The target was the biotin carboxyl carrier protein of acetyl-CoA carboxylase.

Target sequence: MAEIQSPLPGVFYRRPSPDKDPFVRDGDPVETGQVIGLIEVMKQFSEVQADTAGTLRAFEVEDGDMVNPGDVIAVVTES

Starting antibody Fv, numbered sequentially along each chain: VH: QITLKESGPTLVKPTQTLTLTCTVSGFDLSKIRVHWIRQPPGKALEWLGVILRKGGTKYNAAFMSRLTITKDNSKNQVVLTMNNMDPVDTATYYCARLILVPSDEDYWGQGTLVTVSS VL: DIQMTQSPSSLSASVGDRVTITCKASQDIHNFLAWYQQKPGKAPKLLIYDASSRATGVPDRFSGSGYGTDFTFTISSLQPEDIATYFCQQSYDGKATFGQGTKLEIK

Co-folded model of the target and the binder:
């Protein structure tokens, strides 16, 4: 089991824009390097990527949630 | 060693708001998600909603218009608020930490019966 | 929301019988399915997670199978202490939707 943590403080988004589908959904397979969300810091966006391959079991944050470095964003069961 | 315990009123009148508190012991509430599930007497389990580690929520679509789940990590408490109670809402209400990954364990409160009647 | 249809709603069997309960999901939930046992007056107890994995301390007579939409729970040799109501529960969408339950009785 791996926890994908926020690398930055900011506002988390599960999707590239408000009217788009999420990058991934709870239960989806993910691969190493796959984008799973964005963090907005001072109007600039940084990608959050899966750092392992497996199944994304759940997100621990939702669109618009504030995160700090080290906060768990998602839980992955490694393959 | 981890326990969850539901507390609040056992009798509520129709149209009133129910407020139940789940107190978590032996564990850091900021590290888990907590579910609310209810069971009308003799009937199926009904999932109500979940509050995530950072306070985001997901709700059963059937209840979302009158349901709010909040938490206070410093008190290790999760609060369920359900508006406009009706006699059909009579049920045992549970809070639970449900297994998410193989290393997790399932923990349920003992449940509290809430009766809705005039 | 994802719906779980569980059957049968009630079942009567003898000690030693093989008991089978099924659940069907309204959409593909992969293996994100659990089976719970609930005895009267008690909170549910997890038996099976991820469709086929037994929880710690659960006897070998309890098993589960399935993937996608169709799931099966089996008690290979029914024991007197297995009198309970059994529920399936999906978690694919980050929620915890339960089936209607199966009340199991010993005749």
């Amino acid at each position: 089991m791996a926890e994908i943590q926020s690398p930055l403080p900011g506002v988390f988004y599960r999707r590239p824009s408000p009217d788009k589908d999420p990058f991934v959904r709870d239960g989806d397979p993910v691969e190493t390097g796959q984008v799973i969300g964005l963090i907005e810091v001072m109007k600039q966006f940084s990608e959050v990527q899966a750092d392992t391959a497996g199944t994304l079991r759940a997100f621990e944050v939702e669109d618009g949630d504030m995160v700090n470095p080290g906060d768990v964003i998602a839980v992955v069961t490694e393959s | 060693q981890i326990t969850l315990k539901e507390s609040g009123p056992t009798l509520v009148k129709p149209t009133q708001t129910l407020t139940l508190t789940c107190t978590v012991s032996g564990f850091d509430l900021s590290k888990i998600r907590v579910h609310w599930i209810r069971q009308p007497p003799g009937k199926a389990l009904e999932w109500l909603g979940v509050i995530l580690r950072k306070g985001g929520t997901k709700y059963n679509a059937a209840f979302m218009s009158r349901l709010t789940i909040t938490k206070d990590n410093s008190k290790n408490q999760v609060v369920l608020t359900m508006n406009n109670m009706d006699p059909v809402d009579t049920a045992t209400y549970y809070c639970a930490r449900l297994i998410l990954v193989p290393s997790d364990e399932d923990y349920w409160g003992q449940g509290t019966l809430v009766t809705v009647s005039s | 929301d994802i719906q779980m249809t569980q059957s049968p709603s009630s079942l009567s069997a003898s000690v030693g019988d093989r008991v089978t309960i099924t659940c069907k999901a309204s959409q593909d939930i992969h293996n994100f399915l659990a089976w719970y046992q609930q005895k009267p007056g008690k909170a549910p107890k997890l038996l099976i997670y991820d469709a086929s994995s037994r929880a710690t301390g659960v006897p070998d007579r309890f098993s589960g199978s399935g993937y996608g939409t169709d799931f099966t729970f089996t008690i290979s040799s029914l024991q007197p202490e297995d009198i309970a109501t059994y529920f399936c529960q999906q978690s694919y969408d980050g929620k915890a939707t339960f089936g209607q339950g199966t009340k199991l009785e010993i005749k």

None of these antibodies was made or assayed, and all structures and effects on binding are predictions.

Given light-chain D93->E, the first mutant was expected to surpass the starting antibody in binding the target. The aspartate, in CDR-L3, had made no lasting contact. Glutamate lay against target R25, formed a salt bridge with it and shared a backbone-to-backbone hydrogen bond with target D26. Since the charge was unchanged, the gain probably came from the reach of one extra methylene. This mutant became the parent sequence.

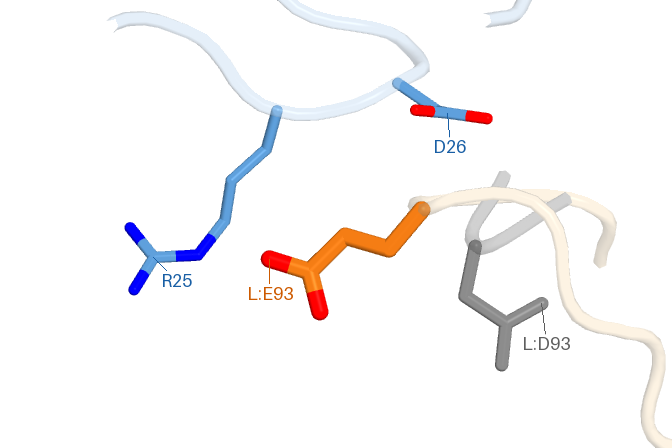
Light-chain D93->E beside target R25 and D26, with the old side chain in gray, the new one in orange and target residues in blue. In every panel, a dashed line is a polar contact in that particular model; the text counts only contacts that most of the models share.

Following heavy-chain L52->D, predicted binding was sharply reduced. In the parent sequence this CDR-H2 leucine rested against target E60 and E62, whereas the mutant could not be placed reliably on the target. A carboxylate between two glutamates would presumably trade nonpolar contact for repulsion. Leucine was kept.

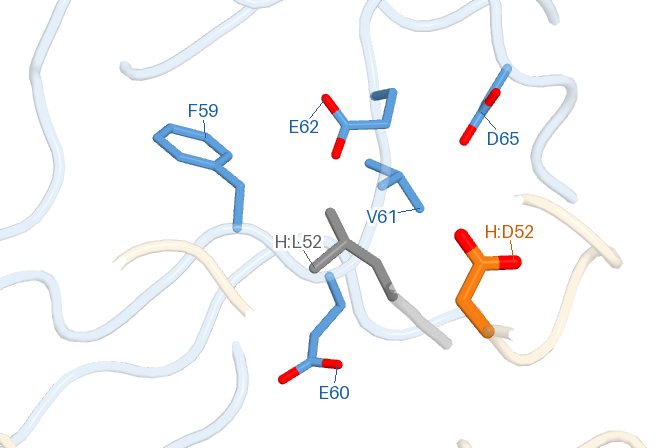
Heavy-chain L52->D with target F59, E60, V61, E62 and D65.

If heavy-chain R53->Q were made, the prediction ran, binding would be severely compromised. The CDR-H2 arginine formed salt bridges with target E3 and E60 and lay along the latter. No dependable complex emerged for glutamine, which can donate hydrogen bonds but offers these carboxylates no countercharge. The mutation was dropped.

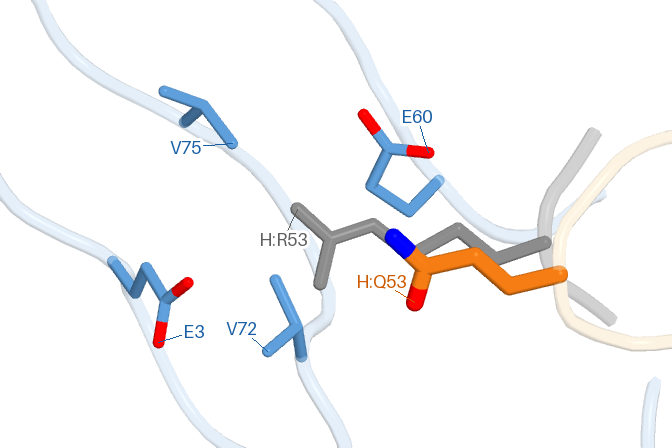
Heavy-chain R53->Q with target E3, E60, V72 and V75.

The mutation modeled next was light-chain G94->V, and it appeared to impair binding greatly. This CDR-L3 glycine only grazed target D26, and the mutant's binding mode was uncertain. A branched side chain may have crowded D26 or distorted the loop beside light-chain E93. Glycine stayed.

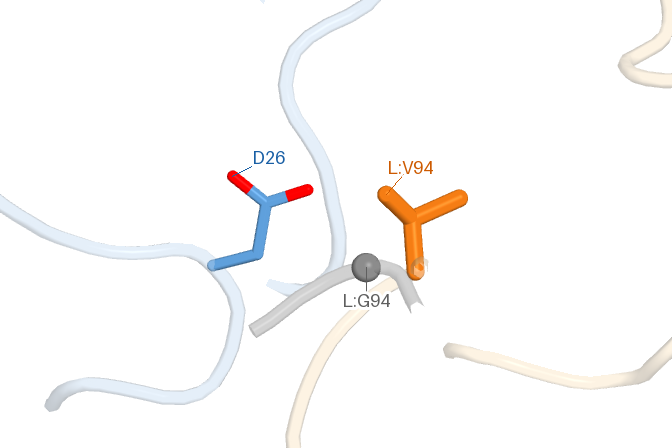
Light-chain G94->V near target D26, with the mutant laid onto the parent's pose.

With light-chain H30->D in place, the antibody was predicted to underperform the parent sequence. The CDR-L1 histidine made glancing contact with target G27, D28 and P29. The mutant gave no trustworthy arrangement, though repulsion from target D28 was a plausible cause. Histidine was retained.

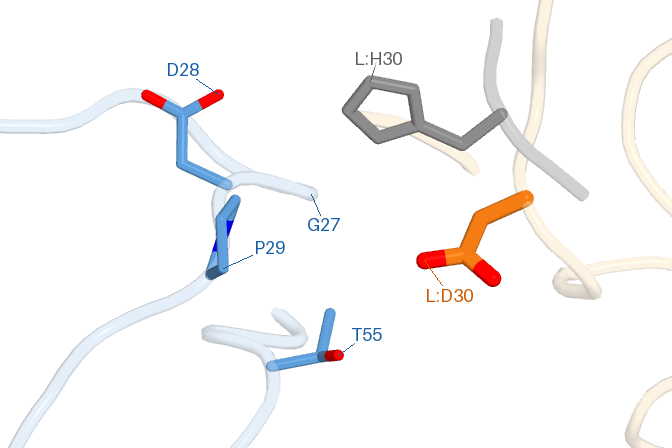
Light-chain H30->D with target G27, D28, P29 and T55.

Given heavy-chain K54->W, the mutant was expected roughly to equal the parent sequence in binding. The CDR-H2 lysine touched target V61 and formed a salt bridge with D71. Tryptophan instead spread over target E60, D71 and V72 and hydrogen-bonded to the V72 backbone, while heavy-chain R53 lost its salt bridge to E60. The new contacts and the lost ion pairs may have canceled out, and the mutation was not adopted.

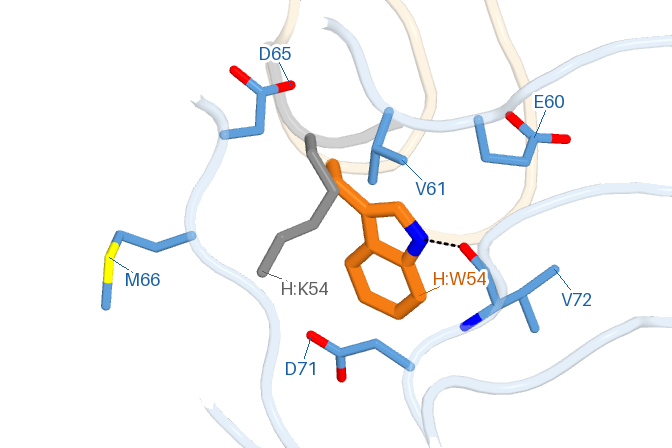
Heavy-chain K54->W with nearby target residues, including E60, V61, D71 and V72.

Following heavy-chain R33->F, computed binding fell steeply. This CDR-H1 arginine had hydrogen-bonded to the backbone of target F59 and paired with the charge of E60. A phenyl ring can do neither, which probably explained why no convincing complex was found. Arginine remained.

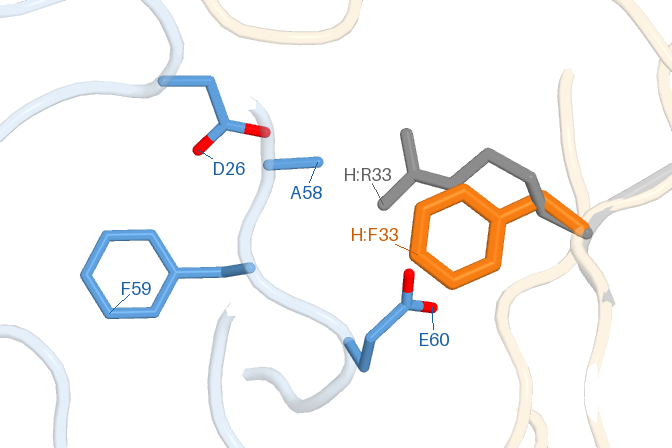
Heavy-chain R33->F with target D26, A58, F59 and E60, the mutant laid onto the parent's pose.

If heavy-chain D28->S were made, predicted binding would be essentially untouched. Neither residue at this CDR-H1 position made a persistent contact with the target, so removing the charge seemingly mattered little. The parent sequence stood.

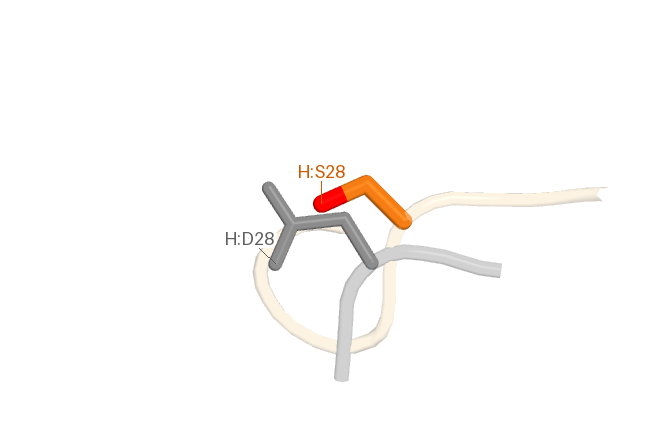
Heavy-chain D28->S, with no target residue near enough to be drawn.

Modeled in the next case was heavy-chain L100->M, which appeared to weaken binding drastically. The CDR-H3 leucine nestled against target R57 and A58, and its backbone hydrogen-bonded to R57. The mutant's placement was unreliable. Methionine is also hydrophobic, so the loss suggested a need for leucine's branched, less flexible shape. The mutation was set aside.

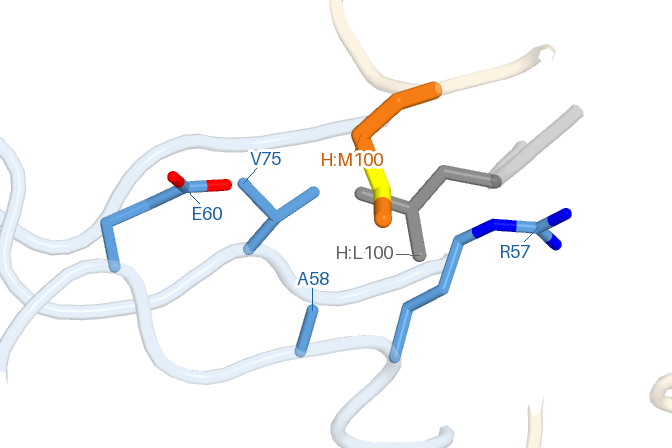
Heavy-chain L100->M with target R57, A58, E60 and V75.

With heavy-chain K54->L in place, the antibody far outperformed the parent sequence in predicted binding. Leucine gave up the salt bridge to target D71 but lay against both V61 and D71. Elsewhere, heavy-chain K58 lost its salt bridge to target D26 and met E62, light-chain F32 exchanged contact with target T55 for D26, and light-chain Y92 gained a hydrogen bond to the D26 backbone. Heavy-chain V101 lost touch with target R57.

Since tryptophan had brought no gain, a compact nonpolar side chain seemed to suit this site, perhaps by letting both chains settle differently. This mutant became the parent sequence.

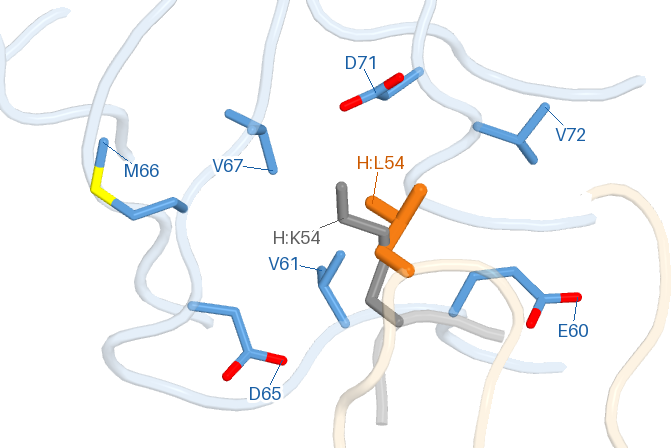
Heavy-chain K54->L with surrounding target residues, including V61, M66, V67 and D71.

Given light-chain E93->R, the mutant was expected to fall short of the parent sequence in binding. In that parent, the glutamate formed a salt bridge with target R14, touched R25 and D26, and shared backbone-mediated hydrogen bonds with D26 despite their like charges. Arginine kept a hydrogen bond to the D26 backbone and paired with target D28, but lost R14 and brought positive charge close to R25.

The contacts newly gained by heavy-chain K58 and light-chain F32 and Y92 also vanished. Added ones, from heavy-chain R53 to target E60 and heavy-chain L100 to target R57 and V75, apparently did not compensate. Glutamate was kept.

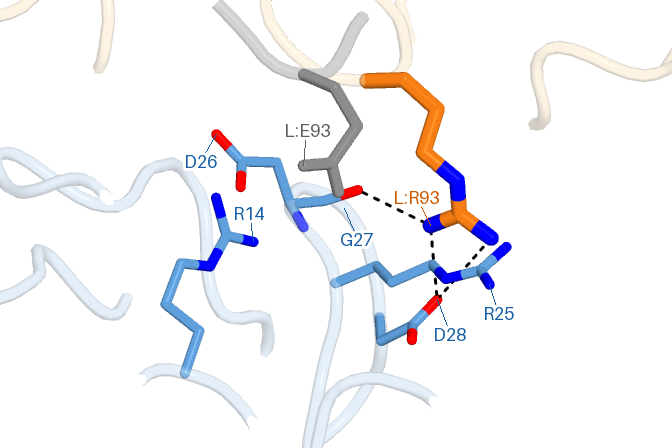
Light-chain E93->R with target R14, R25, D26, G27 and D28.

Following heavy-chain G56->S, predicted binding was enhanced. The CDR-H2 glycine had merely brushed target D65, whereas serine formed a hydrogen bond with it. A small hydroxyl group probably supplied the carboxylate with a partner at little steric cost. The mutation joined light-chain E93 and heavy-chain L54 in the parent sequence.

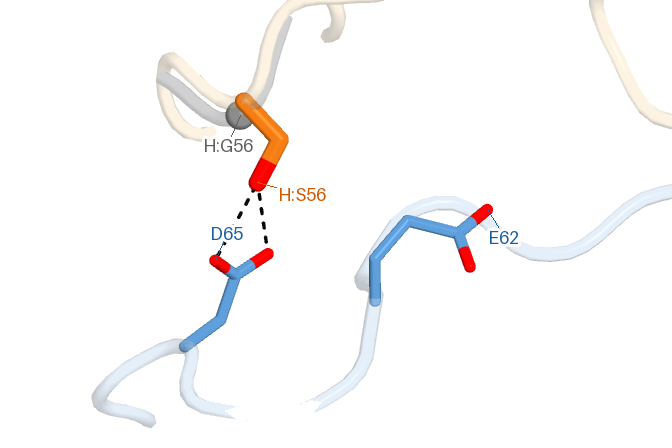
Heavy-chain G56->S with target E62 and D65.

If heavy-chain P102->L were made, binding as modeled would be compromised. The CDR-H3 proline leaned on target M1, while leucine found no stable partner. Losing the ring may also have loosened the loop. Proline was retained.

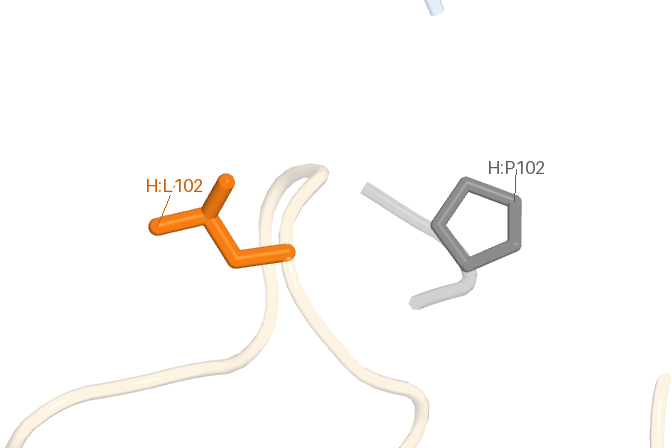
Heavy-chain P102->L, with the parent laid onto the mutant's pose and no target residue near enough to be drawn.

When heavy-chain R53->Y was modeled, it appeared to impair binding. Tyrosine preserved the arginine's contact with target E60 and V72 but not its salt bridges to E3 and E60. Heavy-chain R33 and V101 gained contact with target E60 and R57, respectively, while heavy-chain P102 parted from target M1. Filling the space seemed an incomplete substitute for charge, and the mutation was rejected.

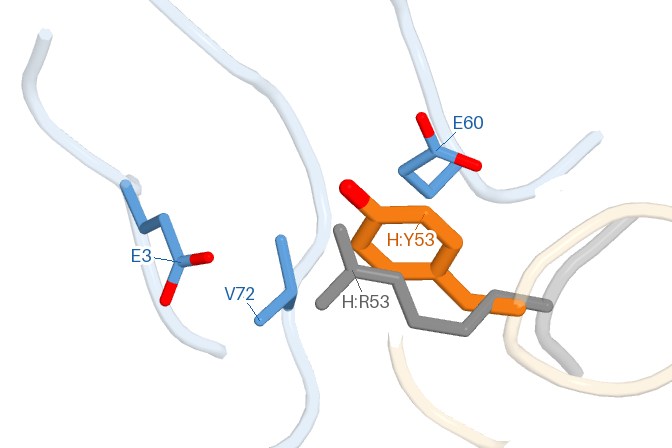
Heavy-chain R53->Y with target E3, E60 and V72.

With light-chain E93->Y in place, the antibody was computed to underperform the parent sequence by a wide margin. Tyrosine kept only the contact with target R25, forfeiting the R14 salt bridge and the D26 hydrogen bonds. Light-chain H30 and F32 lost contact with target G27 and D26, respectively, as did heavy-chain P102 with target M1. Heavy-chain R53, K58 and L100 picked up interactions with target E60, D26 and R57, in that order. Arginine had kept part of the polar network here and cost less, suggesting that this network mattered more than bulk. Glutamate stayed.

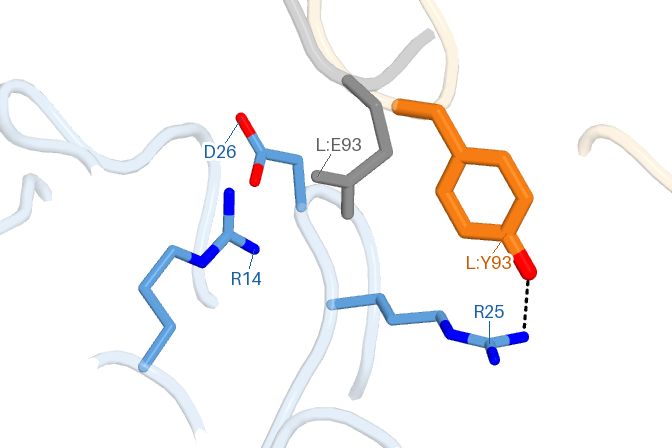
Light-chain E93->Y with target R14, R25 and D26.

Given heavy-chain V101->W, the mutant was expected to bind less well than the parent sequence. The CDR-H3 valine touched only target M1, and tryptophan added R57 and T77. However, neighboring heavy-chain L100 lost its backbone hydrogen bond to target R57 and its contact with A58. The large ring probably won its extra surface by displacing a more valuable neighbor, and valine was kept.

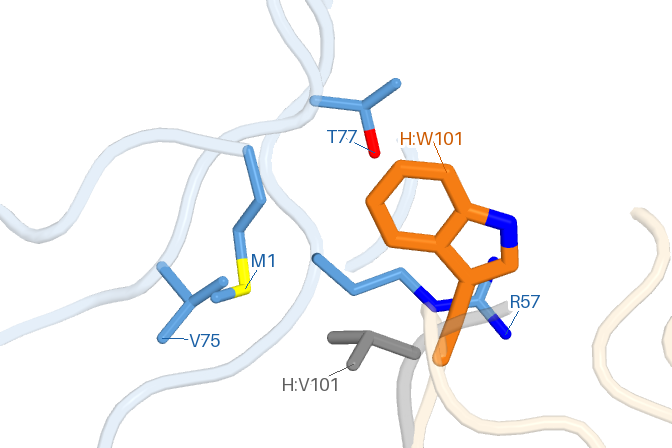
Heavy-chain V101->W with target M1, R57, V75 and T77.

Following heavy-chain R53->K, predicted binding was about the same. Lysine held on to target E60 through contact and a salt bridge, though it no longer engaged E3 or V72. Taken with the glutamine and tyrosine mutants, this implied that positive charge near E60 was the main requirement. The parent sequence kept its arginine.

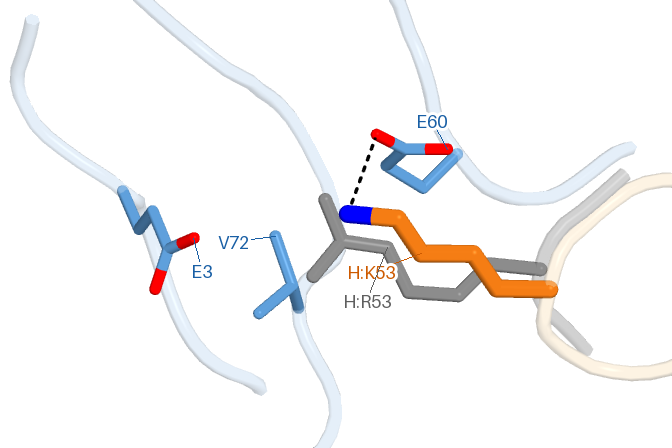
Heavy-chain R53->K with target E3, E60 and V72.

The best design overall combined heavy-chain K54->L/G56->S with light-chain D93->E. It was predicted to bind far better than the starting antibody, and its interface was modeled with confidence.

Final sequence: VH: QITLKESGPTLVKPTQTLTLTCTVSGFDLSKIRVHWIRQPPGKALEWLGVILRLGSTKYNAAFMSRLTITKDNSKNQVVLTMNNMDPVDTATYYCARLILVPSDEDYWGQGTLVTVSS VL: DIQMTQSPSSLSASVGDRVTITCKASQDIHNFLAWYQQKPGKAPKLLIYDASSRATGVPDRFSGSGYGTDFTFTISSLQPEDIATYFCQQSYEGKATFGQGTKLEIK

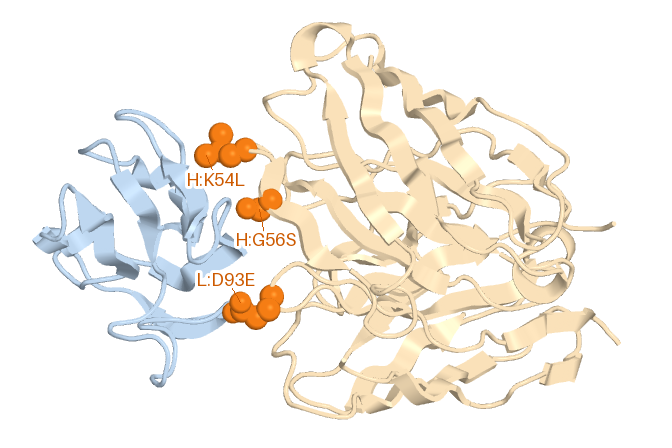
The whole final complex, with the target in pale blue, the antibody in pale orange and the side chains that differ from the start as orange spheres.

On the heavy chain, the predictions favored positive charge facing target E60, from arginine at position 33 and arginine or lysine at 53. They favored leucine at 52 and 54, even amid acidic target residues, and a small hydrogen-bond donor at 56 for target D65. In CDR-H3 they preferred L100 against target R57 and A58, with compact V101 and P102 at target M1.

On the light chain, they favored glutamate at 93, long enough to engage target R14, R25 and D26, with glycine beside it at 94. Light-chain F32 and Y92 near target D26, and the salt bridge from light-chain D50 to target R57, also belonged to the interface but were never varied.

The predictions disfavored aspartate near target carboxylates at heavy-chain 52 and light-chain 30, neutral replacements for the two heavy-chain arginines, and longer or bulkier side chains at heavy-chain 100 to 102 and light-chain 94.